The binder covers a mostly helical surface of YncA, a bacterial L-amino acid N-acyltransferase, where leucine side chains lie beside acidic and polar ones. All structures and outcomes described here are model predictions, and none has been tested by experiment.

Target sequence: MAPSKTALGIRPASLADLPKVMEIVRHTVVGMQEAGNDQWDSNYPLDDRFLTDIENAALYLAISDSGNTLGFITIDEEQADEYASLSWQLAKPLVMHRVAVHPDAKGQGVASFMEKHAVSIARAKAKDSIRVDTHSTNKPMQSFLEQCGYRKIGEMDYHGKDKPYFCYEKPL

Starting design, a 73-residue minibinder: MLSPDETLEIVFAVLDVAAKEIKKKYSDPDEKDKEARGLLKAARKLFKALGYTPDEIRYMSNAVVKFLLEKLK

The predicted pose of the binder on its target:
Amino acid sequence: MAPSKTALGIRPASLADLPKVMEIVRHTVVGMQEAGNDQWDSNYPLDDRFLTDIENAALYLAISDSGNTLGFITIDEEQADEYASLSWQLAKPLVMHRVAVHPDAKGQGVASFMEKHAVSIARAKAKDSIRVDTHSTNKPMQSFLEQCGYRKIGEMDYHGKDKPYFCYEKPL
Amino acid sequence: MLSPDETLEIVFAVLDVAAKEIKKKYSDPDEKDKEARGLLKAARKLFKALGYTPDEIRYMSNAVVKFLLEKLK
């Protein structure tokens, strides 16, 4: 049996995990601002949004074999009201929200690992697609989604931002 | 209308009783966390019903989380 070079785990977040989640958010906001990415700021996402995700057992953590939190993702069926005006091709989606990887964990396949978990949940629930949105200035996420088989299906004005969000769909 | 801290004092008295029952019933941290999430959800609904502002509810919610985590150790 070949040894694993990197072992990643994933589990639902507990209330005790909130400080680690907010640490990742803080580092991510700094990096976004330095890159001209306007998606996250001092007003979104706030800790109460993640509390809601945890309450609903929808927030998942990617964990290293040493127990370090490497990233997070919210996976549920909640859709922004603005989704209703878009031309989605498939009708039974799972939705990904609030995805981040700790800057120190980049290059380890963490985002891909979390996306695969969302696919696994979607298939277990007999969903036919995954929906996700990202801000038009968030180029790394756009590239990542396209590499994972997501296609842009439209744009929406969201969260009061100057520039639109791009909405993506992956058929399963 | 009570201040957020005055309401929290009342809520903590109730949550203290609930936390003791949870500890009596469960030793598994995951089951305790599930119960704590239910209590937080109920408290946040109460704060909204009482008319606190979003900022006040955020402050109060974090205080409830800290209280529950300490009591359920």
């Amino acid at each position: 049996m070949a040894p694993s070079k990197t072992a990643l785990g994933i589990r639902p977040a507990s209330l005790a995990d909130l400080p680690k989640v907010m640490e990742i958010v803080r580092h991510t906001v700094v990096g976004m601002q330095e890159a001209g990415n306007d998606q996250w700021d001092s007003n979104y996402p706030l800790d109460d949004r993640f509390l809601t995700d945890i309450e609903n057992a929808a927030l998942y953590l990617a964990i290293s074999d040493s127990g370090n939190t490497l990233g997070f993702i919210t996976i549920d069926e909640e859709q922004a009201d603005e989704y209703a005006s878009l031309s989605w091709q498939l009708a039974k989606p799972l939705v990904m929200h609030r995805v981040a990887v700790h800057p120190d964990a980049k290059g380890q396949g963490v985002a891909s690992f979390m996306e695969k978990h969302a696919v696994s949940i979607a298939r277990a629930k007999a969903k036919d697609s995954i929906r996700v949105d990202t801000h038009s200035t968030n180029k790394p996420m756009q590239s990542f989604l396209e590499q994972c088989g997501y296609r842009k299906i439209g744009e929406m004005d969201y969260h009061g931002k100057d520039k639109p969000y791009f909405c993506y769909e992956k058929p399963l | 209308m009570l201040s957020p801290d005055e309401t929290l004092e009342i809520v903590f008295a109730v949550l203290d009783v609930a936390a003791k029952e949870i500890k009596k019933k469960y030793s598994d941290p995951d089951e305790k966390d599930k119960e704590a999430r239910g209590l937080l959800k109920a408290a946040r609904k109460l704060f909204k019903a009482l008319g606190y502002t979003p900022d006040e509810i955020r402050y109060m919610s974090n205080a409830v989380v800290k209280f529950l985590l300490e009591k359920l150790k």

On the binder's second helix, D33 rests against target S14 and hydrogen-bonds to the L15 backbone, R37 lies across L15, I54 and E55, L40 touches E55, and R44 reaches D48, T52 and E55. On its third helix, R58 and N62 make polar contacts with target D47, V65 meets L15 and L51, and L69 meets L15 and A16. Each trial makes a substitution in the binder and is compared with the running best, initially this design.

In trial 1, the predicted binding outcome for D33K is a large loss. The aspartate's hydrogen bond to the target L15 backbone gives way to a complex that cannot be modelled reliably. Target L15 lies at the start of a helix, where exposed backbone amides tend to favor a negative acceptor, a role lysine cannot fill.

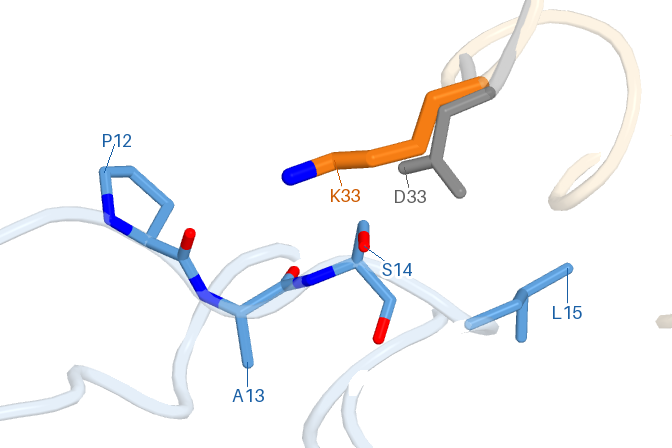
D33K laid onto the earlier design's pose near target P12, A13, S14 and L15, with the old side chain gray, the new one orange and target residues blue. These views use one predicted model apiece and draw its polar contacts as dashes; the text counts only contacts that most of the models share.

In trial 2, what S61R does is greatly boost predicted binding. Serine only grazes target L51, whereas arginine lies against it, hydrogen-bonds to T52 and the D48 backbone, and forms a salt bridge with E55. Binder K41 gains a hydrogen bond to target N56, while binder R44 loses its bond to T52. A long, positive side chain appears well matched to this acidic stretch. S61R joins the running best.

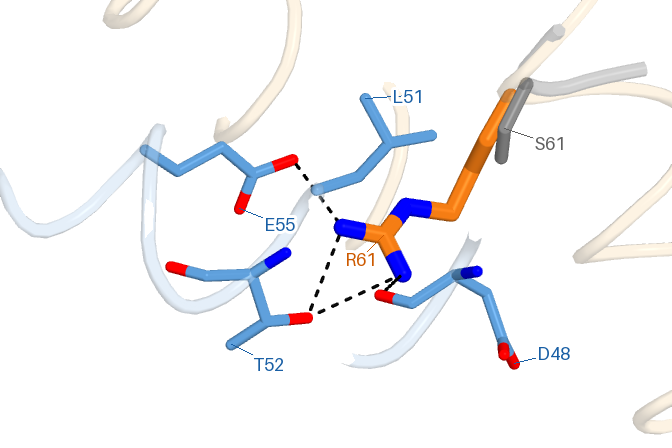
S61R with target D48, L51, T52 and E55.

Trial 3 evaluates A36E, which hurts predicted binding severely. Glutamate packs against target L15, which alanine only brushes, but binder D33 loses its backbone hydrogen bond and binder R37 its contact with that leucine. Added contacts from binder L40 to target L15 and binder R44 to target E55 do not compensate. The larger side chain may disturb its neighbors.

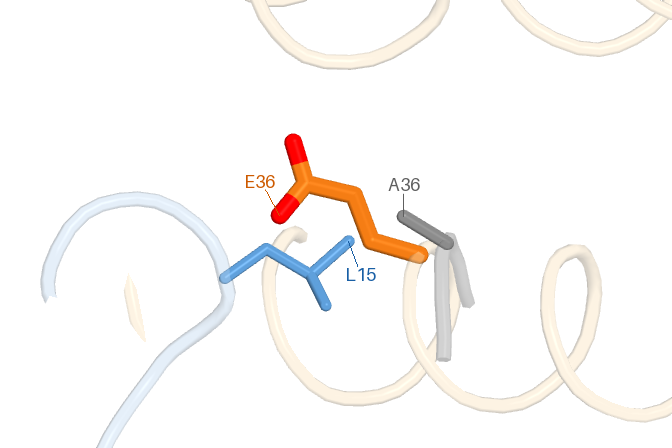
A36E beside target L15.

In trial 4, the computed outcome for A36Y is a large loss against the running best. Tyrosine makes no more contact with target L15 than alanine does. The contacts do not explain the drop, though the ring may be hard to accommodate.

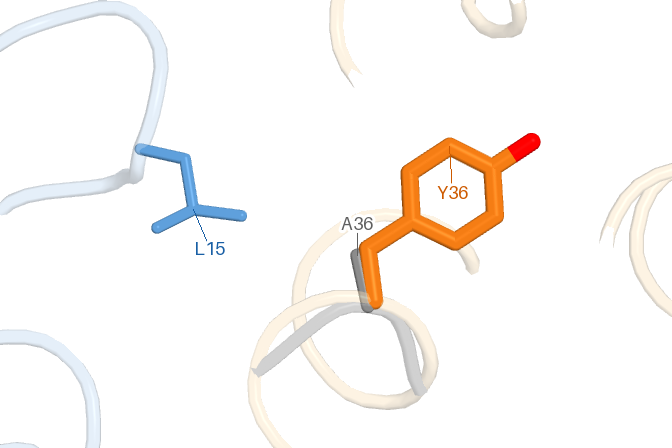
A36Y beside target L15.

What A36G does in trial 5 is reduce predicted binding, though less than the larger replacements. Contact with target L15 remains marginal. Glycine tends to destabilize helices, so alanine may be valuable for combining small size with support for the binder's helix.

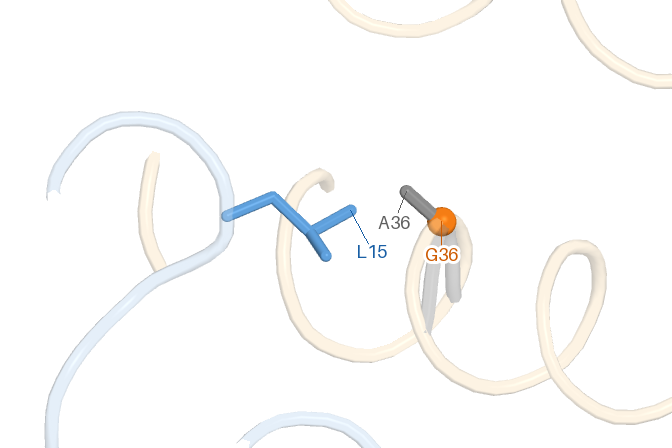
A36G beside target L15.

Trial 6 evaluates R61Y, which badly hurts predicted binding. No dependable pose emerges to replace the arginine's contacts with target D48, L51, T52 and E55. Tyrosine is large but neutral, which suggests that the advantage of arginine over serine comes from charge and hydrogen bonding more than from bulk.

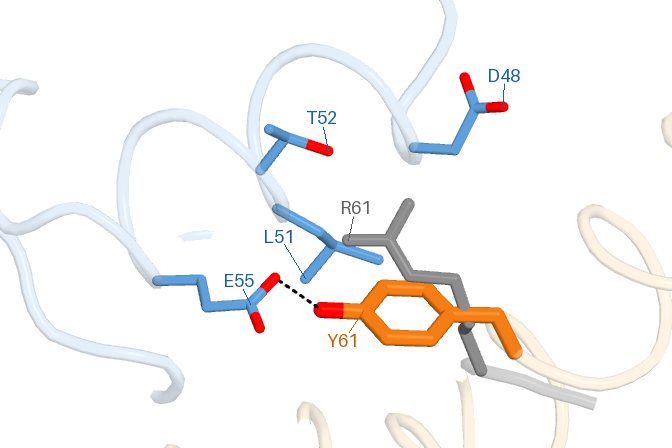
R61Y with target D48, L51, T52 and E55.

In trial 7, the predicted outcome for L40I is a large loss. Isoleucine keeps the contact with target E55 and adds L15, while binder R61 packs against target D48. These additions do not account for the result. Branching close to the backbone may suit the helix, or the local packing, less well than leucine's shape.

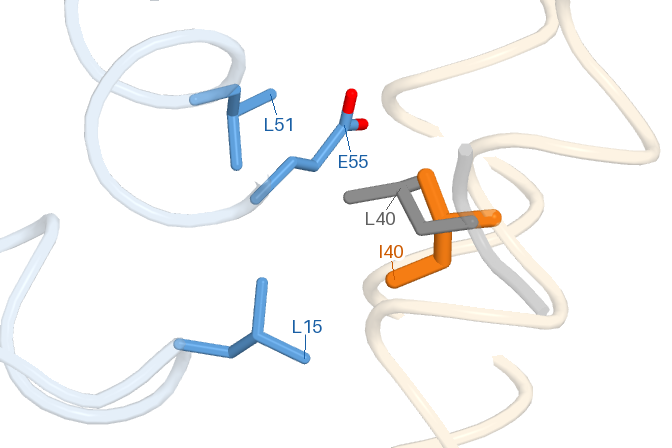
L40I with target L15, L51 and E55.

In trial 8, D33N sharply reduces predicted binding. Asparagine retains both the packing against target S14 and the hydrogen bond to the L15 backbone. Binder R37 gains a bond to the target I54 backbone but loses contact with L15. Because asparagine is nearly the same shape as aspartate, the missing negative charge is the likeliest cause.

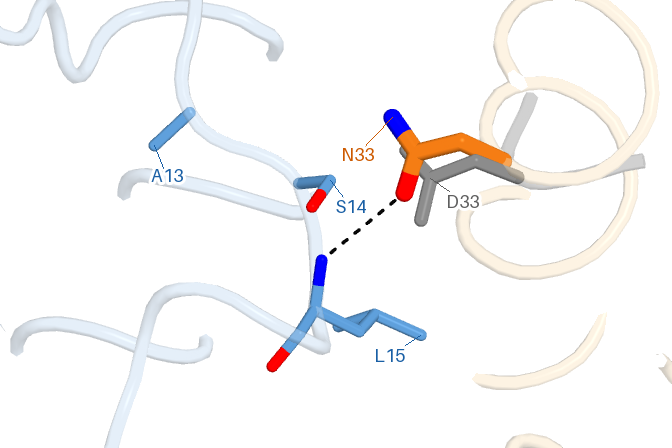
D33N with target A13, S14 and L15.

Trial 9 evaluates R44L, which is predicted to hurt binding greatly. The salt bridge to target E55 disappears, and the binder shifts so that the leucine lies against target D47. Binder L40 and K41 lose contact with target E55, and binder D33 with target S14. Binder L40 now meets target L51 and binder K48 pairs with target D48, but binder R58 comes near the like-charged target R26. The rearrangement may matter more than the lost salt bridge.

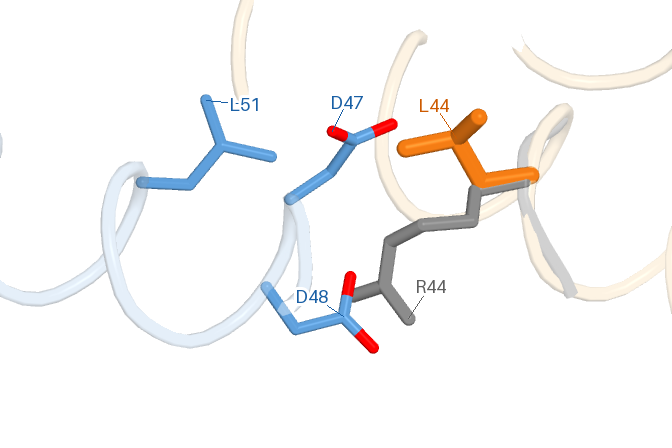
R44L, with the old binder laid onto the new pose, near target D47, D48 and L51.

In trial 10, the predicted outcome for N62Y is a wash. Asparagine's hydrogen bond to target D47 is replaced by a glancing contact, and binder K41 no longer packs against target E55. That hydrogen bond therefore seems dispensable, but the ring offers no evident benefit, and the running best is unchanged.

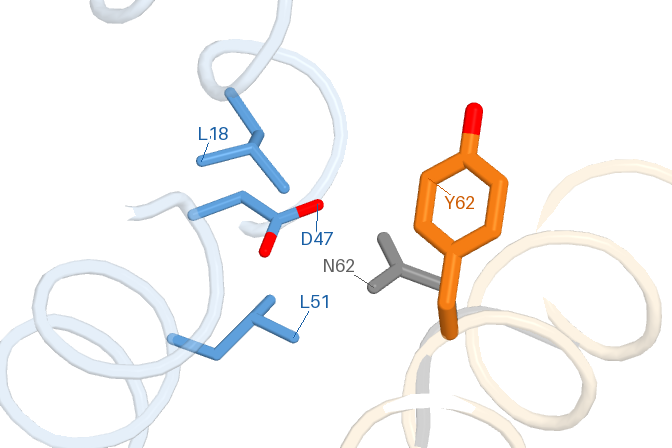
N62Y with target L18, D47 and L51.

What R44N does in trial 11 is leave predicted binding about as it was. Asparagine loses the salt bridge to target E55 and makes no persistent contact of its own. The bridge thus appears expendable, perhaps because binder R61 also pairs with E55, and its loss alone is unlikely to explain R44L. The running best keeps R44.

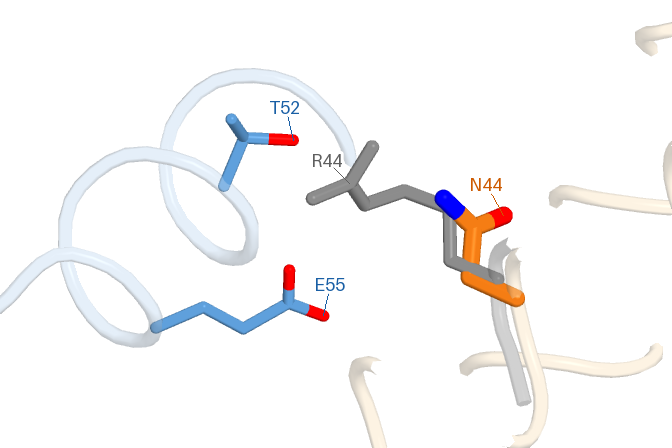
R44N with target T52 and E55.

Trial 12 evaluates D33I, which hurts predicted binding severely. As with lysine, the complex has no reliable pose. Isoleucine has neither a charge nor a side-chain acceptor with which to replace aspartate at target S14 and the L15 backbone.

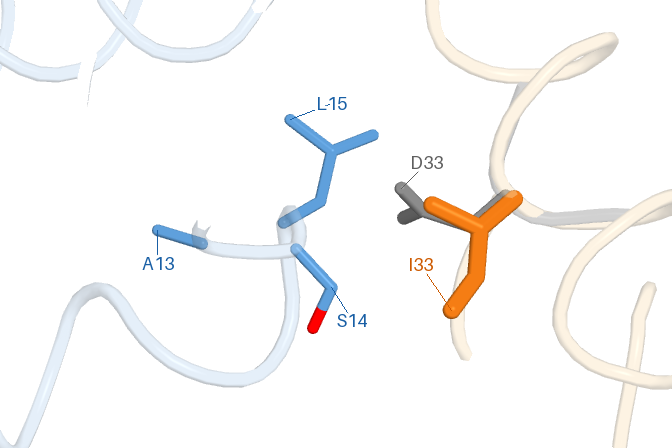
D33I laid onto the earlier design's pose near target A13, S14 and L15.

In trial 13, the predicted outcome for N62I is a gain. Isoleucine trades the hydrogen bond to target D47 for packing against D47 and L51, while binder K41 loses its packing against target E55. A compact nonpolar side chain seems to fit beside the target leucine better than either asparagine or tyrosine. N62I is carried forward with S61R.

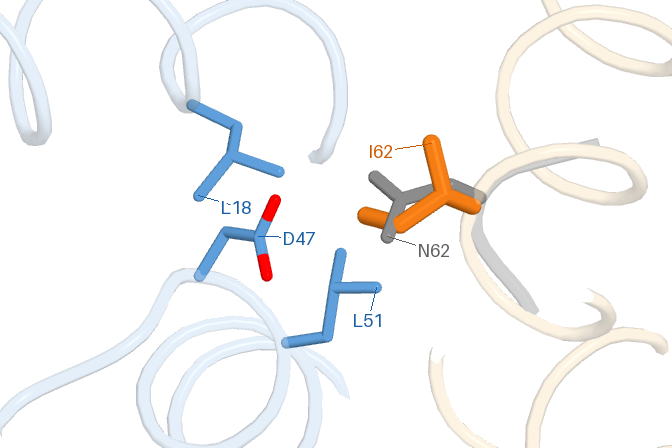
N62I with target L18, D47 and L51.

What V65Y does in trial 14 is boost predicted binding. In the running best, valine packs only against target L51, whereas tyrosine spans L15, L18 and L51 and hydrogen-bonds to the L15 backbone. Contact with L51 is redistributed, as binder R61 and I62 lose it and binder L40 gains it, and binder K41 again rests against target E55. The ring probably covers the leucine patch more fully while its hydroxyl finds a polar partner. V65Y joins the running best.

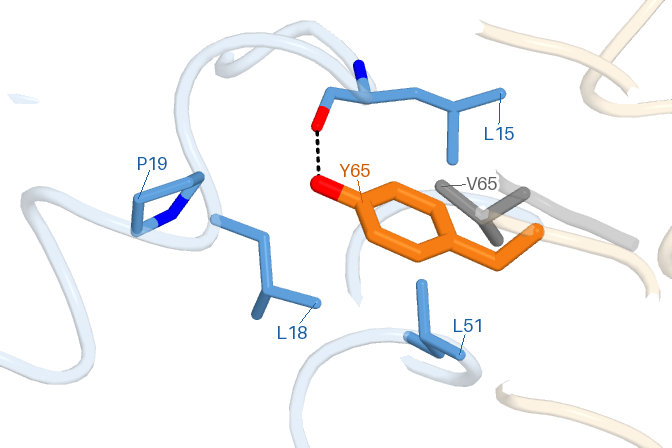
V65Y with target L15, L18, P19 and L51.

Trial 15 evaluates A36R, which is predicted to hurt binding greatly. The arginine and binder L40 both gain packing against target L15, so the contacts offer no direct explanation. With negative, aromatic and positive replacements all faring poorly, size is a more plausible common problem than charge.

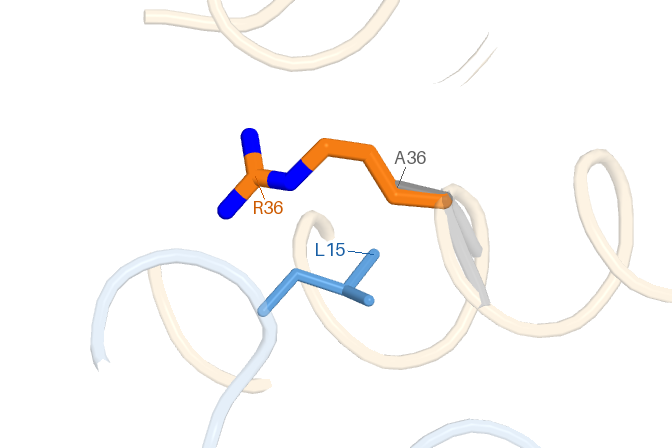
A36R beside target L15.

In trial 16, the computed outcome for D33F is a large loss. Phenylalanine lies against target A16, giving up the S14 contact and the hydrogen bond to the L15 backbone, while binder L40 gains contact with L15. Nonpolar packing appears to be a poor replacement for the carboxylate.

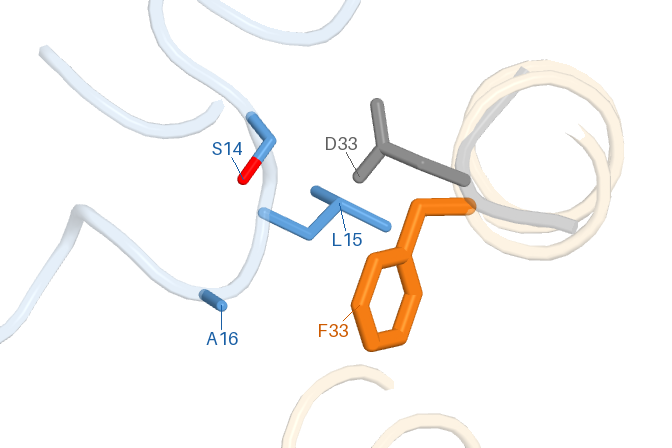
D33F with target S14, L15 and A16.

In trial 17, K41S leaves predicted binding essentially as it was. Lysine packs against target E55 and hydrogen-bonds to N56, whereas serine only skims E55. These contacts apparently contribute little, possibly because they are exposed to water. The running best keeps K41.

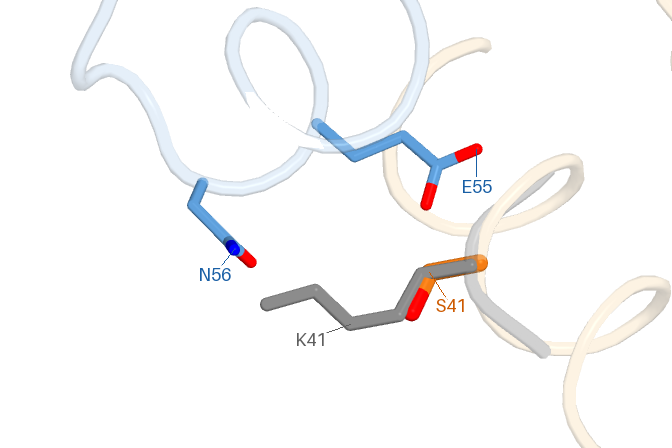
K41S with target E55 and N56.

Trial 18 evaluates R44P, which hurts predicted binding. Proline makes no lasting target contact in place of the E55 salt bridge, and binder L40 moves from target L51 to L15. Since asparagine gives up the same bridge without penalty in an earlier design, proline's tendency to distort a helix is the more likely cause.

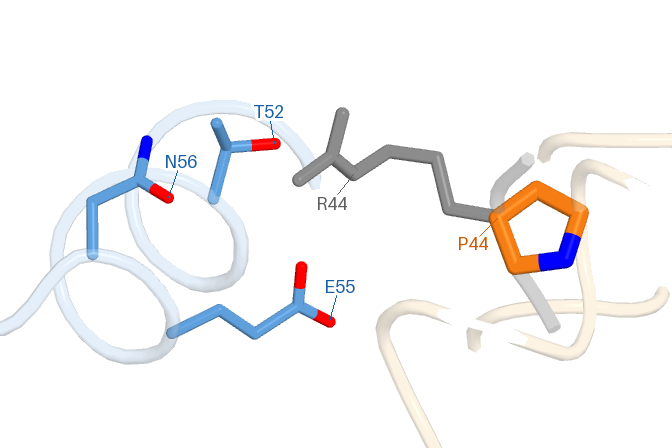
R44P with target T52, E55 and N56.

The best design overall is that of trial 14, combining S61R, N62I and V65Y. It has a confidently modelled interface and is predicted to bind far better than the starting design.

Final design: MLSPDETLEIVFAVLDVAAKEIKKKYSDPDEKDKEARGLLKAARKLFKALGYTPDEIRYMRIAVYKFLLEKLK

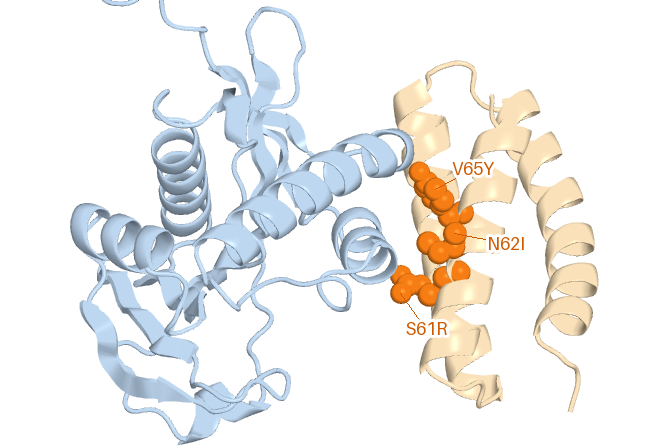
The whole final complex, with the target pale blue, the binder pale orange and side chains that differ from the start as orange spheres.

The predictions favor a binder that covers the target's leucine patch and makes charged contacts on either side. Binder position 33 calls for aspartate against the target L15 backbone, where even asparagine falls far short. Position 61 favors arginine, reaching target D48, T52 and E55. Between them, tyrosine at 65 covers target L15, L18 and L51, and a compact nonpolar isoleucine at 62 sits against target D47. Binder R37, R58 and L69 also line the interface, but their importance is untested.

The predictions also favor keeping alanine at binder position 36 and leucine at 40. Positions 41 and 44 tolerate serine and asparagine, respectively, despite losing polar contacts. They argue against removing the negative charge at 33, placing bulk or glycine at 36, isoleucine at 40, leucine or proline at 44, or tyrosine at 61. Extra contact with target L15 is not enough in itself, since several substitutions add it and still weaken predicted binding.